Mutations in a nanobody modelled against the Epsin-1 ENTH domain

The target was the ENTH domain of Epsin-1 from Schizosaccharomyces pombe: NFSKGYTDTQIKVRNATTNDSWGPSGTAMAEIAELTYDQNEMLEVMDIIDRRLNDKGKNWRHVFKSLSLLEYCLHNGSENVVRWAKDNIYIITTLREFVYVDDNGHDQGQNVRTKAKEITSLLEDEHALKEAR

The binder began as this nanobody, numbered sequentially rather than by an antibody scheme: QVQLQESGGGLVQAGGSLRLSCTTSGRSLAGFVISWFRQAPGEEREFVGAIDVLMGTTYYADSVKGRFTISRDNAKNTFYLQMNSLKTEDTAVYYCAANDDPSKMLRLDKYQYWGQGTQVTVSS

Structure prediction before any mutation:
Amino acid sequence: NFSKGYTDTQIKVRNATTNDSWGPSGTAMAEIAELTYDQNEMLEVMDIIDRRLNDKGKNWRHVFKSLSLLEYCLHNGSENVVRWAKDNIYIITTLREFVYVDDNGHDQGQNVRTKAKEITSLLEDEHALKEAR
Amino acid sequence: QVQLQESGGGLVQAGGSLRLSCTTSGRSLAGFVISWFRQAPGEEREFVGAIDVLMGTTYYADSVKGRFTISRDNAKNTFYLQMNSLKTEDTAVYYCAANDDPSKMLRLDKYQYWGQGTQVTVSS
Repeated sequence: NFSKGYTDTQIKVRNATTNDSWGPSGTAMAEIAELTYDQNEMLEVMDIIDRRLNDKGKNWRHVFKSLSLLEYCLHNGSENVVRWAKDNIYIITTLREFVYVDDNGHDQGQNVRTKAKEITSLLEDEHALKEAR
Repeated sequence: QVQLQESGGGLVQAGGSLRLSCTTSGRSLAGFVISWFRQAPGEEREFVGAIDVLMGTTYYADSVKGRFTISRDNAKNTFYLQMNSLKTEDTAVYYCAANDDPSKMLRLDKYQYWGQGTQVTVSS
């Protein structure tokens, strides 16, 4: 059922991970990162991120922006985001193989693959993660 | 606090090339747009081009499209404006500026941080 309502937090995450050509604002990502310090809000944030990481093809911007927001929260959000990401790392590592070429022949999937590789490397390197935080 | 400093301005002959730099320091620029504006004497500030820091997408005013290119260094603290095929009407003070809302990149009043400007003079 696609018609379920969204909480205010879920709406913020959806608005930060749209198909718009421009990225989410720094203010929007900072607000979401702050929400991750509340466990219930963090779960709502991760719910939308998880859903949008499963998008495909023409919705590559949903995937890319969700990875980017996750990366932002790994640096600026709760340590529980780090735990979530490590517990769900399979989702991220699978995206290193994401494929999408647009109608103009541009490989937009490369954006997703590169970001997924960066996040995977960060999560697998405890020293790098500690230094980033 | 974001601090911006332009460099690379100077005198160049028409048809020539020049590369401007915008060095950034302070906080992370994730979620920002970095833009170049220019202002000739007696004129209003004019948008030249922008880069969405997160998405990497570049945007250009029609008057410079195809001639100017925006890029970023590997260290991610310097943004470049490569200006080719320069014309005398490109003569201006060039400013780099930062705005934390890429959807408002054309809104001059939304840019919170500005450099001091660097003079570009294109002689015939």

All structures and effects on binding described here were computed rather than measured, and the predictions may be mistaken.

The first step, K104R in CDR3, was predicted to be tolerated. Neither lysine nor arginine held a stable contact with the target, and the exchange preserved the positive charge. Nearby, binder D100 gained contacts with target G26 and T27 while binder D101 left target S25, with no evident net effect. The starting design remained the running best.

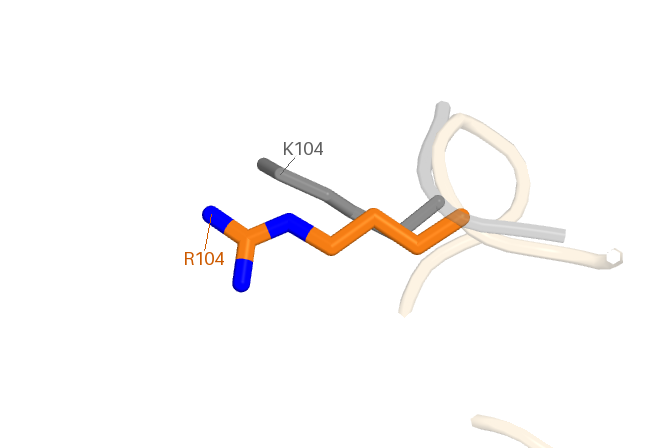
K104R, with the old side chain in gray and the new in orange; target residues, blue in close-ups, are too distant to be drawn here. Only one of the repeated predictions is pictured each time, with dashes for its possible hydrogen bonds; the description keeps to bonds found in a majority of the models.

L54I, in CDR2, was predicted to be advantageous and became the running best. The leucine had rested against target P24 and S68, whereas the isoleucine kept P24 and exchanged S68 for M29. Branching closer to the backbone thus gave this hydrophobic side chain a nonpolar neighbour in place of a small polar one, which plausibly suited it better.

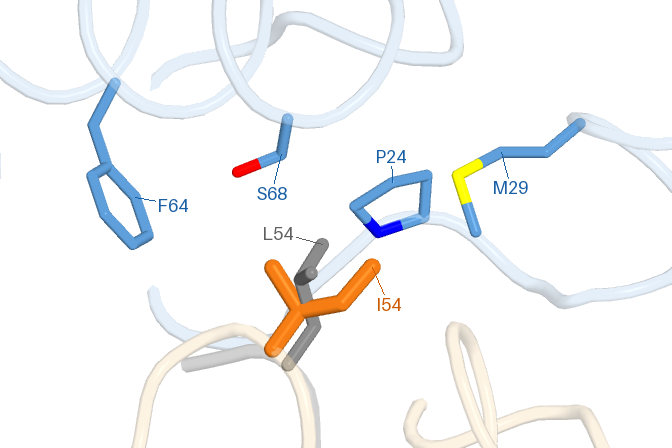
L54I with target P24, M29, F64 and S68.

Next came A30M in CDR1, which was predicted to be damaging and was not kept. Alanine had sat against target Y72, but the longer methionine only grazed it, along with target G26, M29 and E71. A compact contact seemed to have become a loose one, and a new hydrogen bond from binder Y59 to target S21 did not compensate.

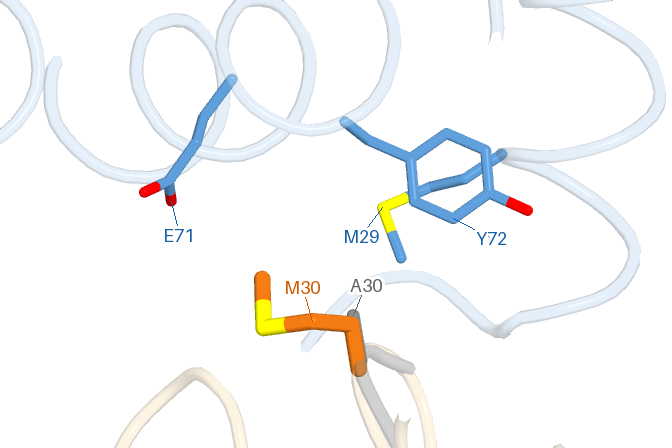
A30M with target M29, E71 and Y72.

For M105R in CDR3, the predicted effect was advantageous. Methionine had found no lasting partner, whereas arginine lay against target W22, whose indole ring could favor a flat, positively charged group. Binder D52 and T57 also closed on W22, and T57 formed a hydrogen bond to the backbone of target S21. These gains apparently outweighed the loosening of binder A30 from target Y72 and of binder S103 from W22. M105R joined L54I in the running best.

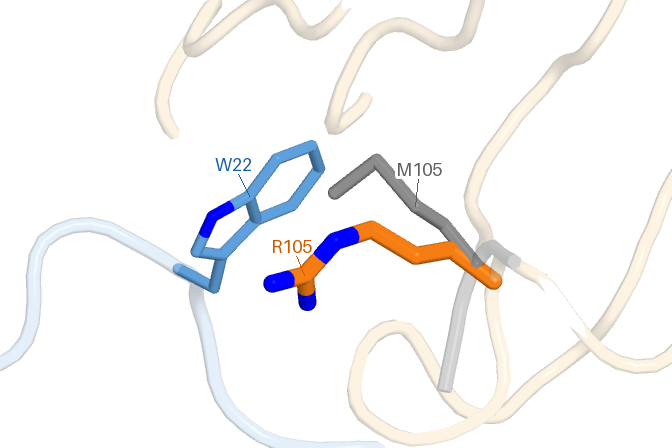
M105R beside target W22.

A30M was then combined with the CDR3 mutation S103R, and the pair was predicted to be damaging. Binder A30 by now only brushed the target, and its replacement reached target S68, while position 103 had no persistent contact as serine or arginine. These contacts did not explain the decline, and neither mutation was retained.

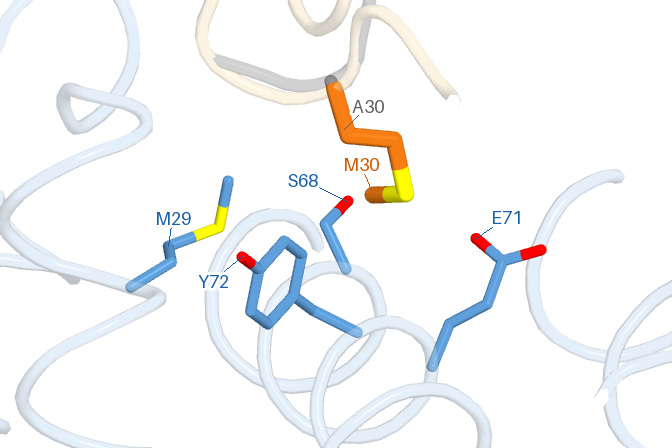
A30M, from the pair with S103R, among target M29, S68, E71 and Y72.

Made alone on the same running best, A30M was predicted to be tolerated. The methionine settled against target S68 and Y72, while binder M55 lost touch with target G23. The effect of this mutation therefore appeared to depend on the surrounding sequence, but the extra bulk had brought no benefit in any setting, and alanine stayed.

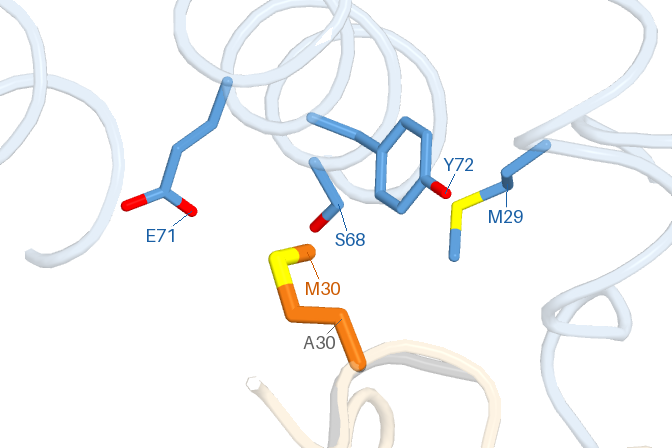
A30M alone, with target M29, S68, E71 and Y72.

S103R by itself was neutral in the prediction and was not adopted. Where serine had made no steady contact, arginine just skimmed target N15, T18 and D20, forming no firm salt bridge with the aspartate. Neither half of the earlier pair reproduced its penalty alone.

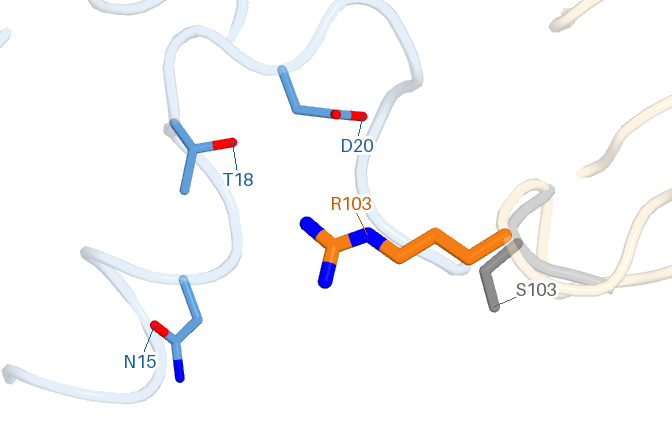
S103R with target N15, T18 and D20.

The following step, R105F, was predicted to be damaging. Phenylalanine lay against target W22 as arginine had, so contact with the ring was evidently not enough. The comparison suggested that the charge or polarity of arginine mattered, perhaps through a cation–π interaction, and the running best kept R105.

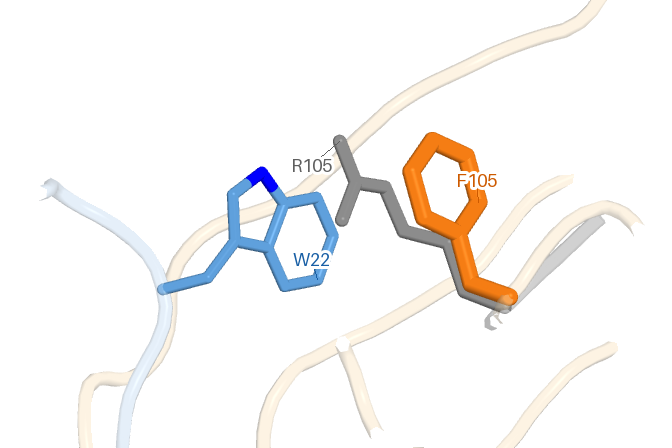
R105F beside target W22.

Together, S103R and L108I in CDR3 were predicted to be tolerated. Neither position engaged the target consistently before or after, so the added charge and altered branching had little to act on. The pair was set aside.

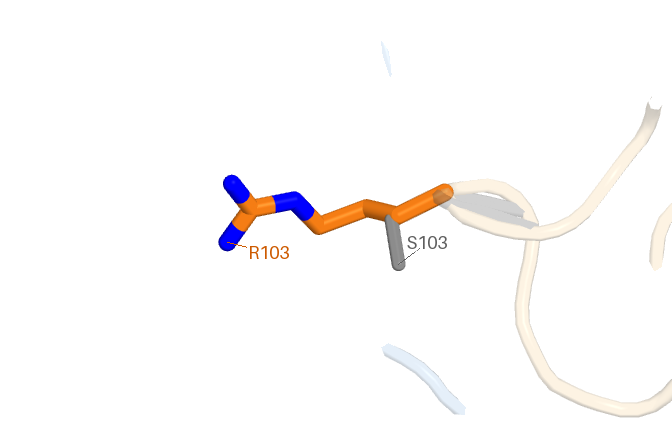
S103R, from the pair with L108I, with no target residue near enough to draw.

Pairing G31T in CDR1 with M55W in CDR2 was predicted to be severely damaging. In the running best, binder G31 shared a backbone hydrogen bond with target G26, and binder M55 nestled among target W22, G23, W60, R61, F64 and K65. The mutant could not be placed reliably on the target, leaving its contacts unknown. A rigid indole may have been too large for the methionine's site, or threonine may have constrained CDR1, but the effects could not be separated. Both mutations were discarded.

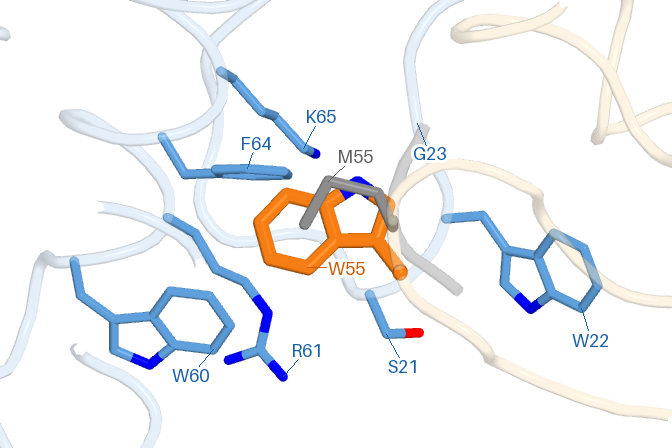
M55W amid target residues including W22, W60, R61, F64 and K65.

The prediction for I34V in CDR1 was neutral. Shortening the side chain by one carbon changed little at a position where neither residue had a stable partner on the target, and isoleucine was retained.

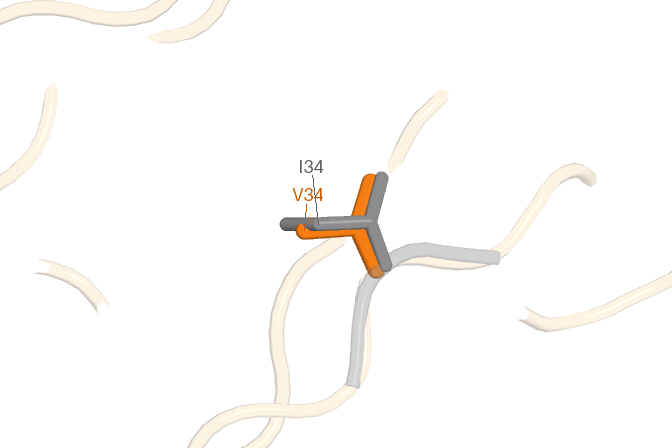
I34V, with no target residue within drawing distance.

The adjacent CDR3 mutations D100S and D101Y were predicted to be slightly damaging. Serine preserved the backbone hydrogen bond to target G26 and bonded to target T27. Tyrosine gave up the aspartate's contact with target S25 to lie against and hydrogen-bond with T27, and binder V33 reached target W22. The added contacts did not account for the small setback, which might instead have reflected the removal of two negative charges. Both aspartates stayed.

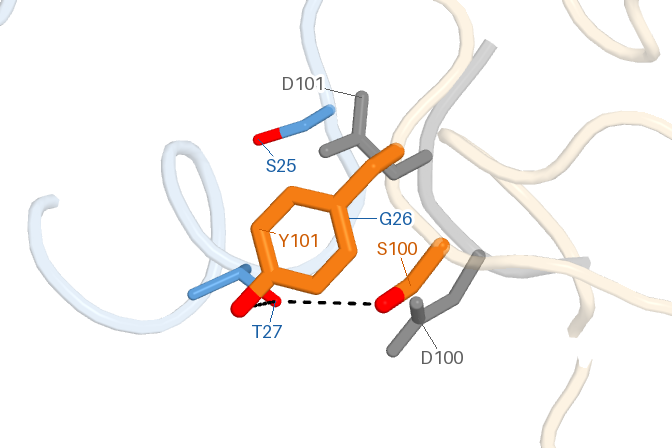
D100S and D101Y with target S25, G26 and T27.

In CDR2, T58W with Y59W was predicted to be strongly damaging. Position 58 lost its faint contact with target W22, while position 59 still met that ring. Binder T57, P102 and R105 all lost their packing against W22, although binder S103 gained it and binder I54 reached target S68. The two bulky indoles may have disturbed the group of side chains surrounding the target tryptophan, and neither was carried forward.

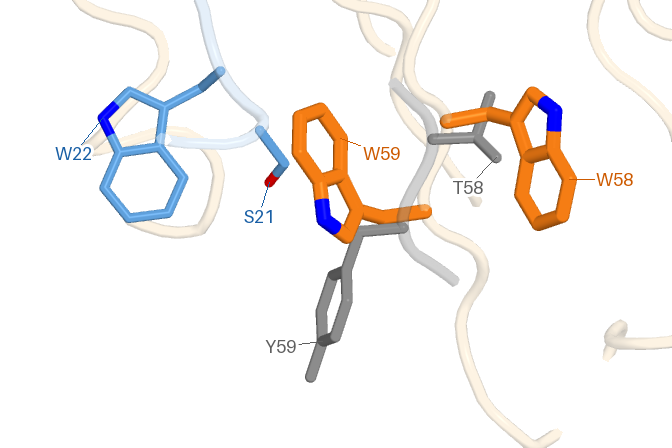
T58W and Y59W with target S21 and W22.

G31M in CDR1 and Y59M in CDR2, introduced together, were predicted to be slightly advantageous. Position 31 lost its backbone hydrogen bond to target G26 and took up no other stable contact, but neighbouring binder F32 now lay across target S25, G26 and M29. Binder M59 maintained the tyrosine's contact with target W22, while binder I54 and M55 drew away from target P24 and W60, respectively. The new phenylalanine packing may have narrowly outweighed these losses, although neither mutation could be credited alone. Both entered the running best.

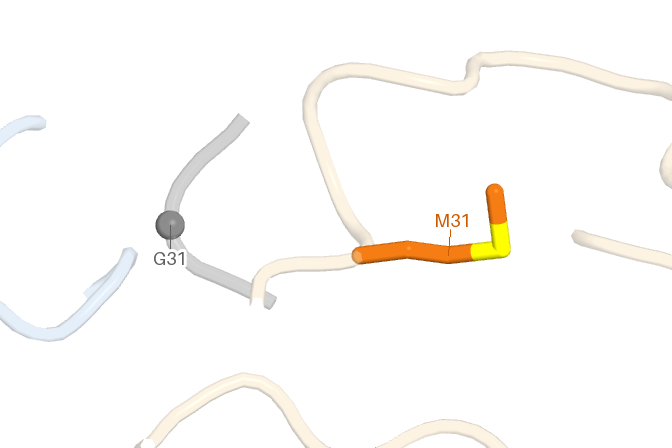
G31M, with the old binder laid onto the new pose and no target residue close enough to draw.

The reversion M59Y, combined with R105Y, was predicted to be highly damaging. Both outgoing side chains had rested on target W22, whereas binder Y59 only grazed target S21 and W22, and binder Y105 held no steady contact. Binder D52 also left W22, and binder T57 lost its hydrogen bond and packing with S21. New contacts by binder M55, D100 and S103 did not make up for this. Since tyrosine had served at position 59 earlier and R105F had been unfavorable, losing the arginine was the likelier cause, though this step did not isolate it. The running best was unchanged.

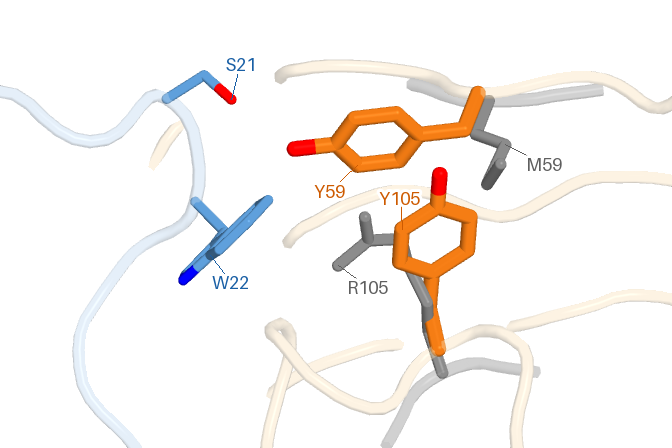
M59Y and R105Y with target S21 and W22.

A50M in CDR2 had a damaging predicted effect and was dropped. Methionine pressed against target W22, which alanine had scarcely reached. Binder R27 gained a hydrogen bond to target N76, and binder I54 and M55 regained target P24 and W60. However, binder T57 lost its packing with target S21, and binder D100 its hydrogen bond to target T27. Extra bulk beside W22 may have shifted the binder at the expense of more useful contacts.

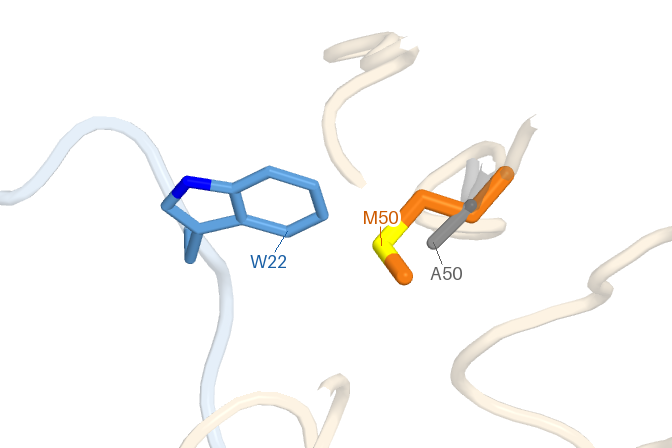
A50M beside target W22.

M55L was predicted to be damaging, so methionine stayed. Leucine retained target W22, F64 and K65 and added W60, but lost G23 and R61, and binder I54 parted from target M29. As both side chains are hydrophobic, shape was the probable difference, with the long, flexible methionine following this surface better than the shorter, branched leucine.

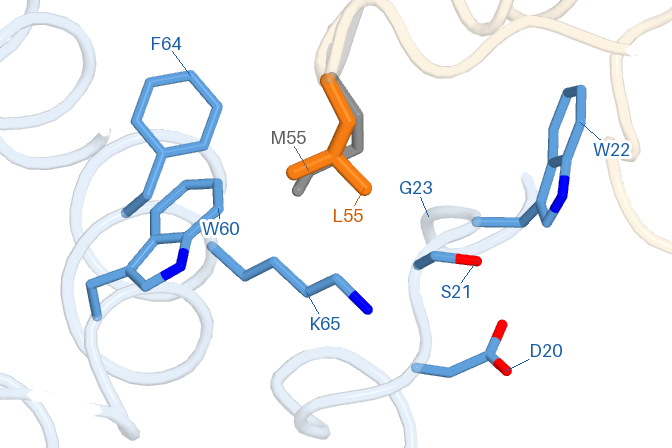
M55L amid target residues including W22, G23, W60, F64 and K65.

In CDR3, D100N was predicted to be tolerated. Asparagine kept the aspartate's hydrogen bonds to target G26 and T27, added bonds to their backbone and packed against G26. The negative charge therefore seemed dispensable when this polar network survived, but the extra contacts brought no advantage and the mutation was not taken up.

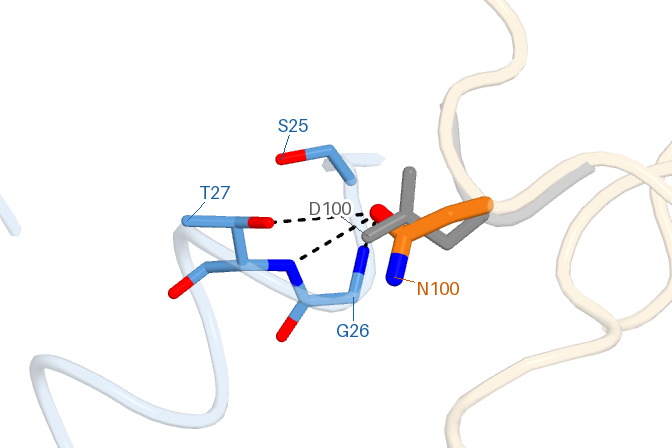
D100N with target S25, G26 and T27.

The combination of F32V and M55W was predicted to be severely damaging and was rejected. Binder F32 had covered target S25, G26, M29 and Y72, whereas the smaller valine merely brushed target P24 and G26. Tryptophan at binder position 55 kept target G23, F64 and K65 but exchanged W22 and R61 for P24 and S68. The pose appeared to slide, as binder L29 met target G26 and A30, binder P102 met target P24, and binder I54 and T57 lost packing with target M29 and S21. Either mutation could have been responsible, although both pairs containing M55W had now fared very poorly.

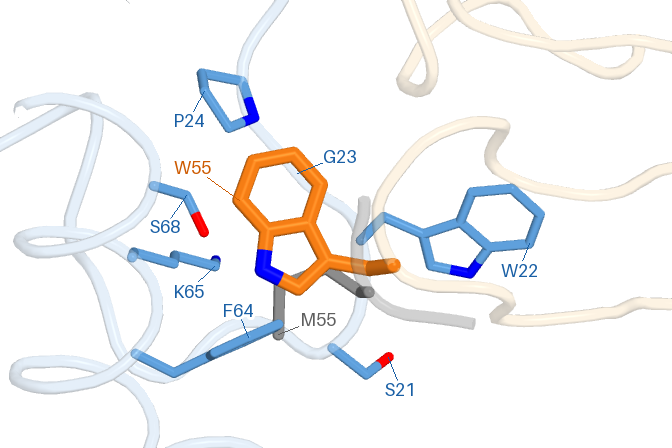
M55W, from the pair with F32V, amid target residues including W22, G23, P24, F64, K65 and S68.

The best design overall carried G31M, L54I, Y59M and M105R. It was predicted to be far better than the starting nanobody, and its interface was modelled with confidence. Its sequence was: QVQLQESGGGLVQAGGSLRLSCTTSGRSLAMFVISWFRQAPGEEREFVGAIDVIMGTTMYADSVKGRFTISRDNAKNTFYLQMNSLKTEDTAVYYCAANDDPSKRLRLDKYQYWGQGTQVTVSS

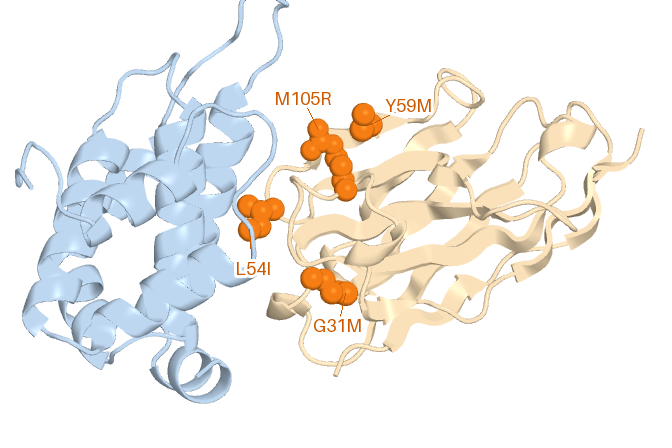
The final complex, with the target in pale blue, the binder in pale orange and the side chains that differ from the start as orange spheres.

Taken together, the predictions favored a binder that surrounded target W22, here with D52, M55, T57, M59, P102 and R105. Binder position 105 did best with positively charged arginine, and position 55 with flexible methionine reaching toward target R61, F64 and K65, while position 59 accommodated methionine or tyrosine. Beside this cluster, target M29 was covered by the binder's branched, hydrophobic I54 and aromatic F32. Small polar residues completed the interface, with binder D52 and T57 bonding to the backbone of target G23 and S21, and aspartate or asparagine at binder position 100 bonding to target G26 and T27.

The predictions disfavored aromatic replacements for binder R105, leucine at position 55 and methionine at position 50, as well as the combinations that put tryptophan at 55 or at 58 and 59. The mutations tried at binder positions 30, 34, 103, 104 and 108 offered no gain. Additional contacts were not sufficient in themselves, and the favored designs were those that kept the arrangement around target W22 intact without crowding it.